# Helical minibinder recognition of a protein adenylyltransferase

The starting design was a 92-residue minibinder that laid its second and third helices against a protein adenylyltransferase, of which the sequence used may represent one domain. All structures and binding outcomes described here were predicted by computation, and none was measured in an assay.

Target sequence: MKNKEIEDIKKKILKILKKNKVVRAGIFGSFARGEQRKNSDIDILIETSRPLGFEFVGIQFELEDKLGKKVDLLTYKSIHPLLRERILNEEIRII

Starting binder sequence: MSEESERVLESFKEELEKAINDILEEYDEGDFDEEDLEDAFNYLLSMKAIYVYMGDDPELKEALREVYREKIKEFMKEFEERMKKKEEEENQ

Predicted complex (target, then binder):
Amino acid sequence: MKNKEIEDIKKKILKILKKNKVVRAGIFGSFARGEQRKNSDIDILIETSRPLGFEFVGIQFELEDKLGKKVDLLTYKSIHPLLRERILNEEIRII
Amino acid sequence: MSEESERVLESFKEELEKAINDILEEYDEGDFDEEDLEDAFNYLLSMKAIYVYMGDDPELKEALREVYREKIKEFMKEFEERMKKKEEEENQ
């Protein structure tokens, strides 16, 4: 059920993540909690081995194209302190 | 959406526009490197995260995400134009 959908997402995007030197990634939000609706964004956390600027937006677009769904991409550095515990506790690591 | 949600959405749009304009001014004023650009994106992402993930109204969340996507596209376009102008000036 939830694991199957997460594994399907991982399979689809792993090549994109590796291409962009992503060293850590996870799914959070409604998909991680099993509460997603038909039109829910897929919430993804990433960390790369290099600084990201505009490449970050490019990664998001590549993920959206591959998944056929909107992706809401964050970095672990950008998790606001007020949200950190909640997001990291529900995170399902895929890398 | 409710009037309350519309005010939250307007506040986000205004705050995001101000942040983007401040980033663009910093770039125009000089010494803006790769680390500064990363910091800028992380700041904008943190702002989105607070507005999107602190509440629980799905309709408002979707609207916030749409505003963010639109403003980031505008930011990228304006930043690229500024980069091209600086490169042309350096090559004269």

Along binder helix 2, Leu37 and Phe41 covered target Gly53 and Phe54, Leu45 and Ala49 met target Leu74, and Tyr53 hydrogen-bonded to target Asp43 and Asp72. Helix 3 brought Arg65 and Arg69 to the target's acidic residues, and Met76 and Phe79 to its Phe54. This design served as the first lead, and each set of substitutions was made in the binder leading at the time.

## Design 1: p.Asn42Gln/p.Ala49Met

The p.Asn42Gln/p.Ala49Met variant was predicted to bind more tightly than the starting design, and it became the current lead. Where binder Ala49 had reached only target Leu74, methionine extended to Ile79, Leu83 and Ile87 as well. Binder Gln42 preserved the hydrogen bond to target Thr75 and added another to the Ser78 backbone. Both the filling of a hydrophobic hollow and the extra polar contact may have helped.

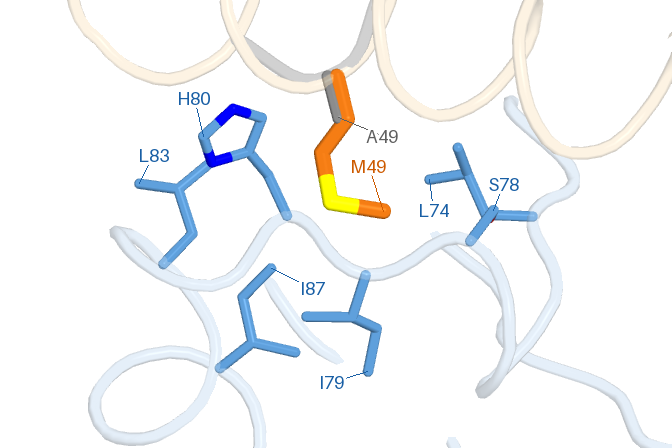
Binder p.Ala49Met, with the old side chain gray and the new one orange, among target residues including Leu74, Ile79, Leu83 and Ile87 in blue. Only one of the repeated predictions is pictured each time, with dashes for its possible hydrogen bonds; the description keeps to bonds found in a majority of the models.

## Design 2: p.Glu38Thr/p.Met49Tyr

In modelled binding, p.Glu38Thr/p.Met49Tyr was severely impaired. Binder Tyr49 retained only target Leu74 from the hollow, suggesting that a rigid ring tipped with a hydroxyl fitted poorly. Binder Thr38 also gave up hydrogen bonds to the backbone of target Leu52 and Gly53, so either substitution could have been responsible.

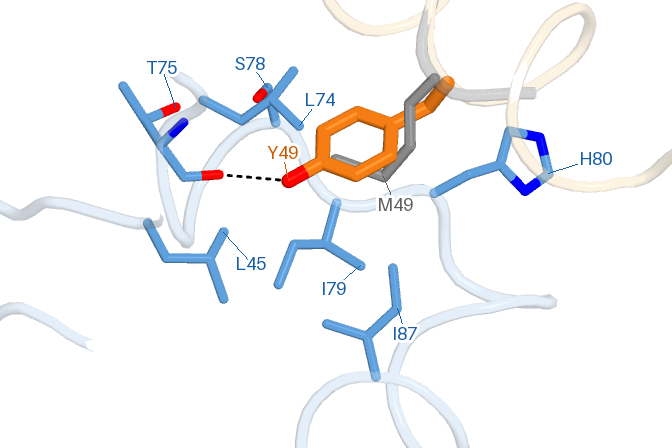
Binder p.Met49Tyr beside target Leu74, Ile79, His80 and Ile87.

## Design 3: p.Gln42Asp/p.Arg65Lys

With p.Gln42Asp/p.Arg65Lys, predicted recognition of the target was poorer than in the current lead. Binder Lys65 kept arginine's salt bridges to target Asp41, Asp43 and Asp72. Binder Asp42 exchanged hydrogen bonds with target Thr75 and Ser78 for a salt bridge to Lys77, while binder Glu38 lost its bonds to the target backbone. The new ion pair apparently did not repay those losses.

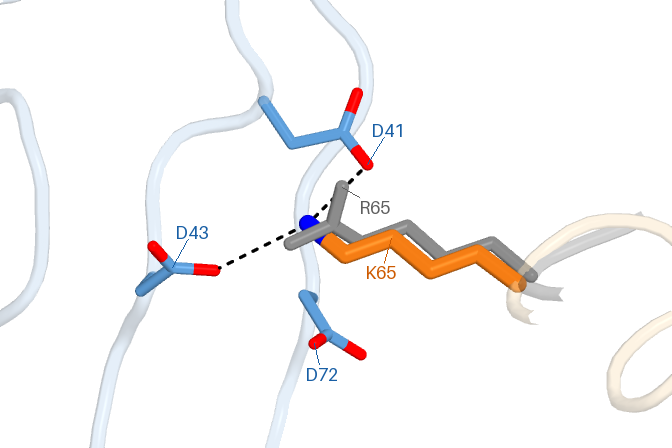
Binder p.Arg65Lys facing target Asp41, Asp43 and Asp72.

## Design 4: p.Gln42Trp/p.Phe75Ile

On the computed evidence, p.Gln42Trp/p.Phe75Ile was a large loss for binding. Binder Trp42 lay against target Phe56, Thr75 and Ser78 without glutamine's hydrogen bonds, and binder Ile75 lost the contact that phenylalanine had made with target Phe54. New contacts elsewhere, with target Phe54, Val57 and Phe61, evidently failed to compensate.

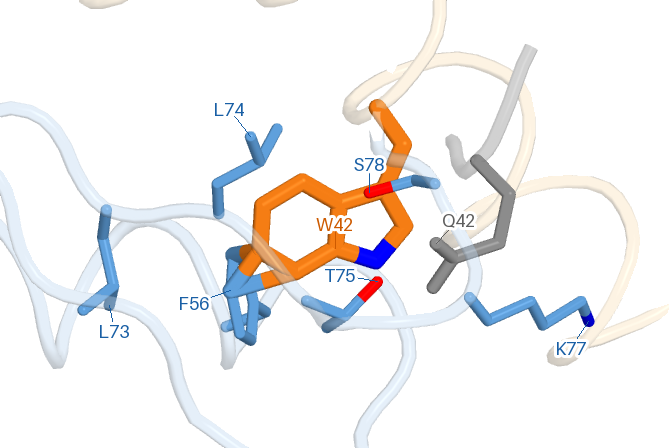
Binder p.Gln42Trp near target Phe56, Thr75, Lys77 and Ser78.

## Design 5: p.Glu34Leu/p.Ile50Leu/p.Arg69His

The p.Glu34Leu/p.Ile50Leu/p.Arg69His variant was expected to bind far less tightly than the current lead. Binder His69, shorter than arginine and usually neutral, rested on target Phe61 and left Glu64 without its salt bridge. Binder Leu50 kept target His80 but released Leu83, while binder position 34 had offered little contact to begin with. The cost could not be assigned to a single substitution.

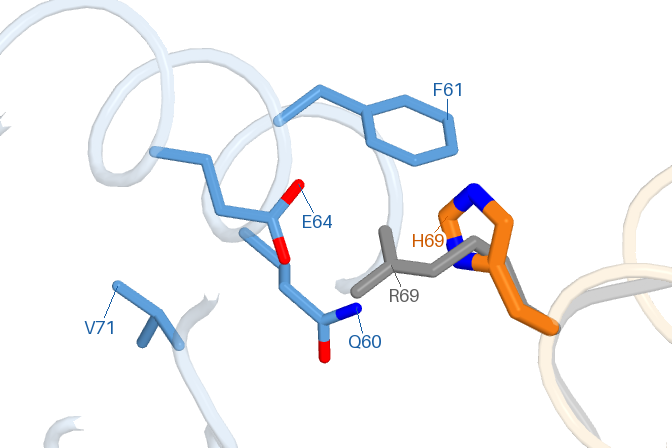
Binder p.Arg69His with target Gln60, Phe61, Glu64 and Val71.

## Design 6: p.Leu45Ala/p.Ile50Phe

Predicted binding was greatly impaired by p.Leu45Ala/p.Ile50Phe. Binder Leu45 had spanned target Phe56, Leu74 and Ser78, whereas alanine only grazed Leu74, probably leaving a gap in the middle of the interface. Binder Phe50 traded target Leu83 for Leu82, and hydrogen bonds to the backbone of target Gly53 and Ser78 disappeared.

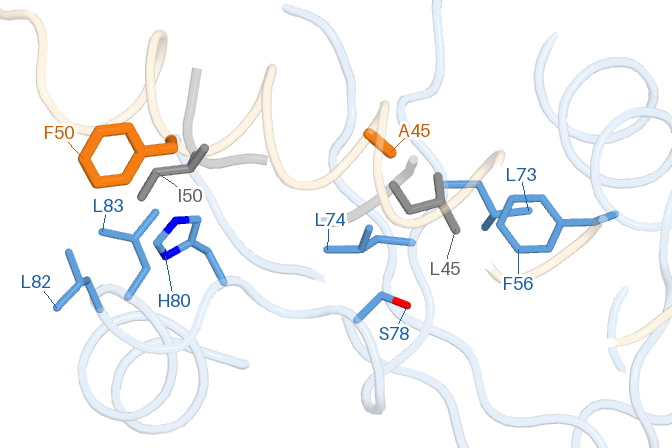
Binder p.Leu45Ala/p.Ile50Phe opposite target Phe56, Leu74, His80 and Leu82.

## Design 7: p.Phe41Leu/p.Leu45Ala

With p.Phe41Leu/p.Leu45Ala, modelled recognition was much poorer than in the current lead. Binder Ala45 again scarcely reached target Leu74, and binder Leu41 held target Val57 but not Gly53 or Phe54. Shrinking side chains one helical turn apart plausibly removed too much buried nonpolar surface. The shared alanine made binder position 45 a suspect in both this design and the preceding one.

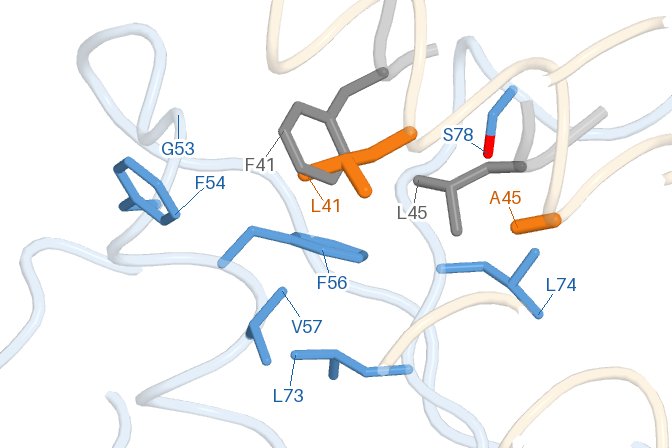
Binder p.Phe41Leu/p.Leu45Ala alongside target Gly53, Phe54, Val57 and Leu74.

## Design 8: p.Glu38Asp/p.Arg69Asn

By prediction, p.Glu38Asp/p.Arg69Asn made essentially no difference to binding, and it was not carried forward. Binder Asp38 kept the hydrogen bond to the target Leu52 backbone and gained a salt bridge with Lys77, while binder Asn69 lost the bridge to target Glu64. The effects may have cancelled, or both may have been small.

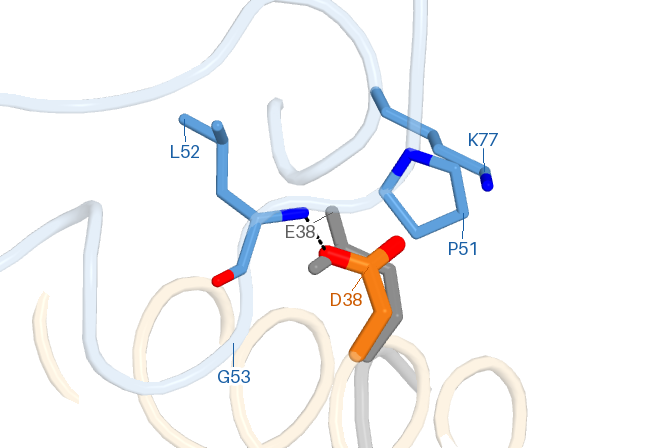
Binder p.Glu38Asp near target Pro51, Leu52, Gly53 and Lys77.

## Design 9: p.Glu34Lys/p.Phe41Leu/p.Met76Gln

The p.Glu34Lys/p.Phe41Leu/p.Met76Gln variant was predicted to bind more tightly than the current lead, which it replaced. The contacts did not readily explain the gain. Binder Lys34 had no stable partner, and binder Leu41 and Gln76 both kept target Phe54 while losing Val57. The only addition was between binder Lys73 and target Phe61. Leucine was thus acceptable at binder position 41, at least with Leu45 intact beside it.

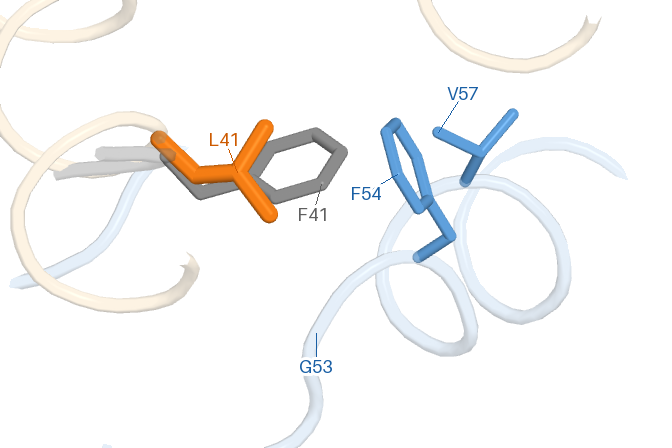
Binder p.Phe41Leu beside target Gly53, Phe54 and Val57.

## Design 10: p.Gln42Asp/p.Met54Gln/p.Glu62Lys

In computed binding, p.Gln42Asp/p.Met54Gln/p.Glu62Lys was impaired relative to the new lead. Binder Asp42 again paired with target Lys77 at the expense of the Thr75 hydrogen bond. The polar binder Gln54 lost methionine's contact with target Leu83, and binder Lys62 found no steady partner. Binder Lys48 also exchanged its salt bridge with target Asp72 for hydrogen bonds, so several losses may have combined.

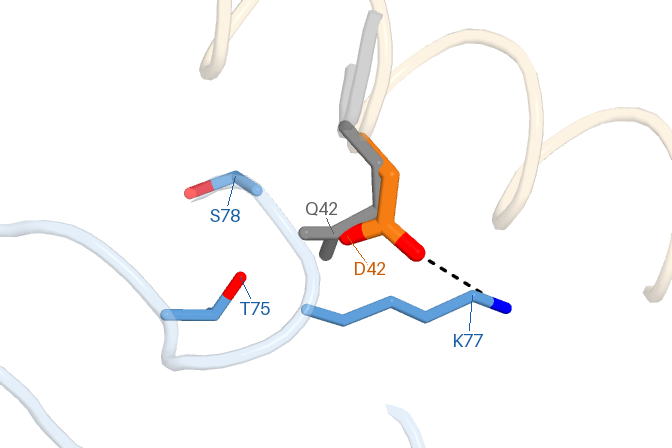
Binder p.Gln42Asp with target Thr75, Lys77 and Ser78.

## Design 11: p.Glu38Ser/p.Gln42Asp

With p.Glu38Ser/p.Gln42Asp, predicted recognition improved over the current lead, and both substitutions were carried forward. This time binder Asp42 hydrogen-bonded to target Thr75 and nestled against Ser78. Binder Ser38 maintained the bond to the target Leu52 backbone, and binder Lys34 acquired a salt bridge with target Glu55. Both earlier Asp42 designs had carried Glu38 one helical turn away, so removing that neighbouring negative charge may have let the aspartate settle differently.

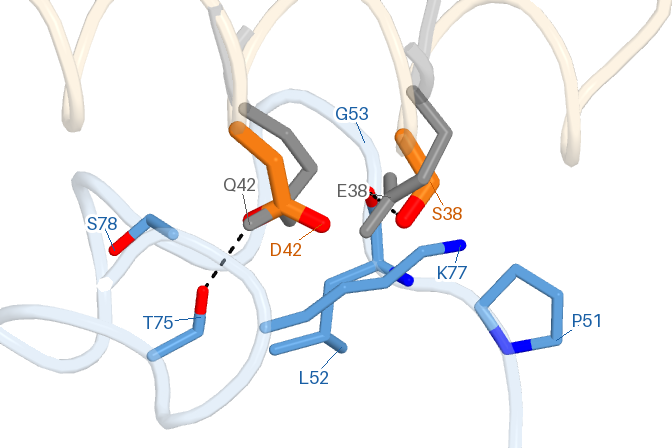
Binder p.Glu38Ser/p.Gln42Asp facing target Pro51, Leu52, Thr75 and Ser78.

## Design 12: p.Lys34Glu/p.Leu45Gly/p.Met49Arg

As modelled, p.Lys34Glu/p.Leu45Gly/p.Met49Arg was a heavy loss for binding. Binder Gly45 surrendered nearly all of leucine's contacts, and glycine also tends to destabilize helices. Binder Arg49 left most of the hydrophobic hollow to pair with target Asp43 and Asp72, while binder Glu34 paired with target Arg50 in place of Glu55. New salt bridges seemed a poor substitute for nonpolar burial.

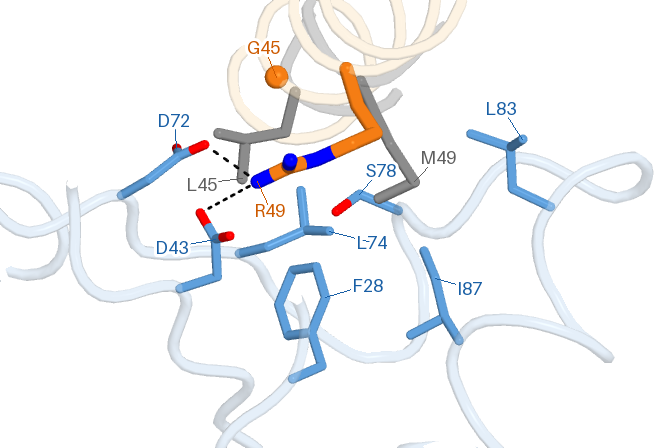
Binder p.Leu45Gly/p.Met49Arg among target Phe28, Asp43, Asp72, Leu74 and Leu83.

## Design 13: p.Asp39Tyr/p.Ser46Tyr/p.Lys48Arg

The p.Asp39Tyr/p.Ser46Tyr/p.Lys48Arg variant was expected to bind less tightly than the current lead. Binder Arg48 preserved the salt bridge to target Asp72, but binder Tyr39 forfeited the one to target Lys77. Binder Tyr46 leaned on target His80 instead of bonding to the Ser78 backbone. The lost polar links may have mattered, as may the separation of binder Ile50 from target Leu82 and Leu83.

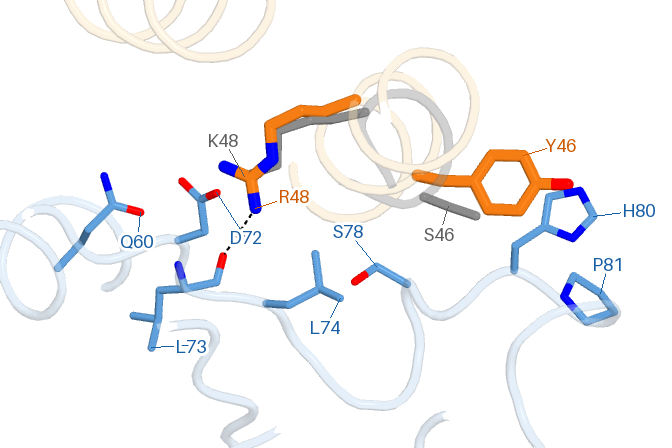
Binder p.Ser46Tyr/p.Lys48Arg near target Asp72, Leu73, Ser78 and His80.

## Design 14: p.Glu35Asn/p.Ser46Thr

Predicted binding was about unchanged by p.Glu35Asn/p.Ser46Thr, and the current lead stood. Binder Thr46, which shares serine's hydroxyl, kept the bond to the target Ser78 backbone and added contact with His80. Lost contacts with target Leu82, Leu83 and Ile87 may have offset that addition. Binder position 35 only brushed target Pro51 in either form.

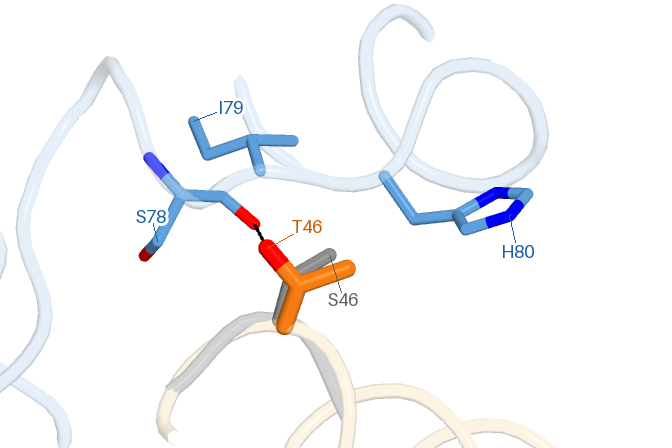
Binder p.Ser46Thr beside target Ser78, Ile79 and His80.

## Design 15: p.Leu45Tyr/p.Tyr53Leu

With p.Leu45Tyr/p.Tyr53Leu, computed recognition was far poorer than in the current lead. Binder Tyr53 had combined contact with target Phe28 and hydrogen bonds to Asp43 and Asp72; leucine, lacking both ring and hydroxyl, met only target Leu83. Binder Tyr45 touched target Leu73 and Leu74 but lost Phe56 and Ser78, suggesting that greater bulk did not reproduce leucine's fit.

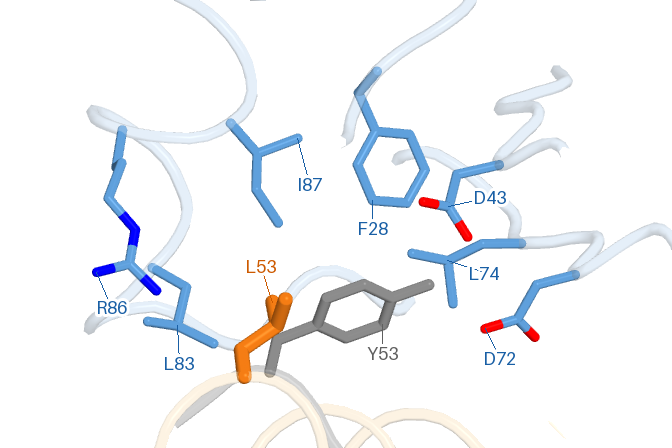
Binder p.Tyr53Leu with target Phe28, Asp43, Asp72 and Leu83.

## Design 16: p.Met49Phe/p.Glu66Asp/p.Ile72Phe

Judged by prediction, p.Met49Phe/p.Glu66Asp/p.Ile72Phe was roughly neutral for binding, and it was not adopted. Binder Phe49 lost target His80, Leu83 and Ile87 but found other nonpolar partners in Phe28 and the target's own Leu45. Binder Phe72 made firmer contact with target Phe54 and Val57, whereas the shorter binder Asp66 lost the salt bridge to target Lys70. Gains and losses appeared to balance.

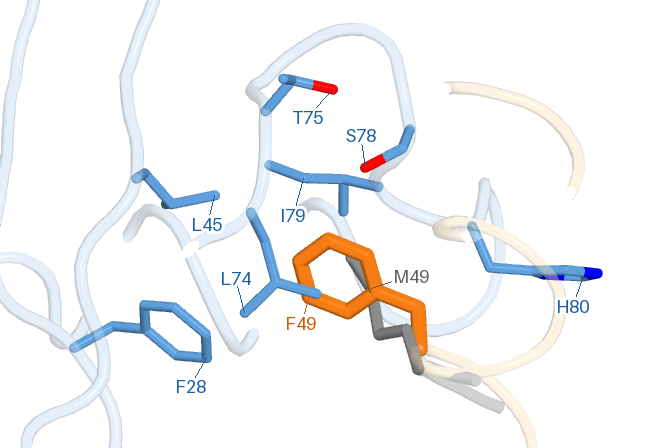
Binder p.Met49Phe among target Phe28, Leu45, Leu74 and Ile79.

## Design 17: p.Lys34Trp/p.Arg69Gln

The p.Lys34Trp/p.Arg69Gln variant was predicted to bind much less tightly than the current lead. Binder Trp34 lost the salt bridge to target Glu55, and binder Gln69 lost those to target Asp41 and Glu64, along with a hydrogen bond to the Val71 backbone. Binder Arg69 was more extensively engaged in this lead than when asparagine was tolerated there, which may have raised the cost, although neither substitution was examined alone.

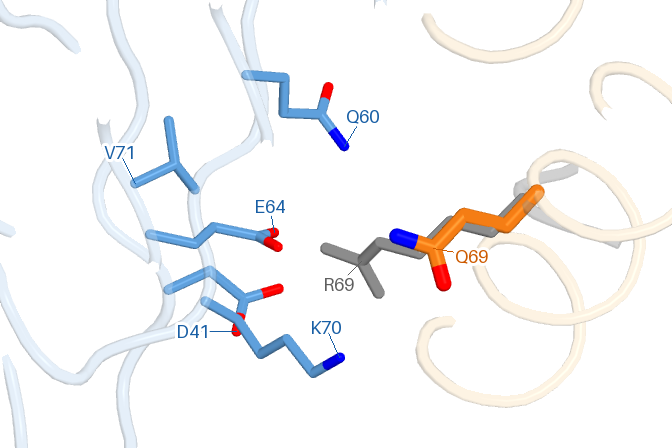
Binder p.Arg69Gln facing target Asp41, Gln60, Glu64, Lys70 and Val71.

## The resulting binder and what the target favored

Design 11 was the best overall, with predicted binding far better than that of the starting design. It carried p.Glu34Lys/p.Glu38Ser/p.Phe41Leu/p.Asn42Asp/p.Ala49Met/p.Met76Gln.

Final binder sequence: MSEESERVLESFKEELEKAINDILEEYDEGDFDKEDLSDALDYLLSMKMIYVYMGDDPELKEALREVYREKIKEFQKEFEERMKKKEEEENQ

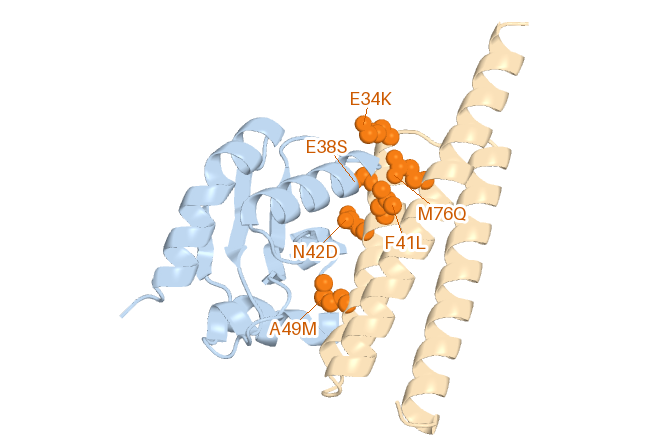
The whole final complex, with the target pale blue, the binder pale orange and side chains that differ from the start as orange spheres.

Because substitutions always came in groups, the preferences of individual positions remained inferences. The predictions favored a nonpolar centre on binder helix 2, with Leu45 against target Phe56 and Leu74, and binder Met49 in the hollow lined by target Leu74, Ile79, Leu83 and Ile87, where phenylalanine also appeared acceptable. Binder Ile50 and Met54 extended this patch, while binder Leu37, Leu41, Phe75 and Phe79 surrounded target Phe54.

Around that centre, the predictions favored compact hydrogen-bonding side chains: binder Ser38 toward the target Leu52 backbone, binder Ser46 or Thr46 toward the target Ser78 backbone, and a partner for target Thr75 at binder position 42, either glutamine or, alongside Ser38, aspartate. The target's acidic residues were best met by binder Tyr53 and by positive charges at binder positions 34, 48, 65 and 69.

The predictions disfavored designs with alanine, glycine or tyrosine at binder position 45, tyrosine or arginine at 49, large aromatics at 42 or 46, or leucine at 53. They likewise argued against gaining a salt bridge at the price of central nonpolar contact or the hydrogen bond to target Thr75.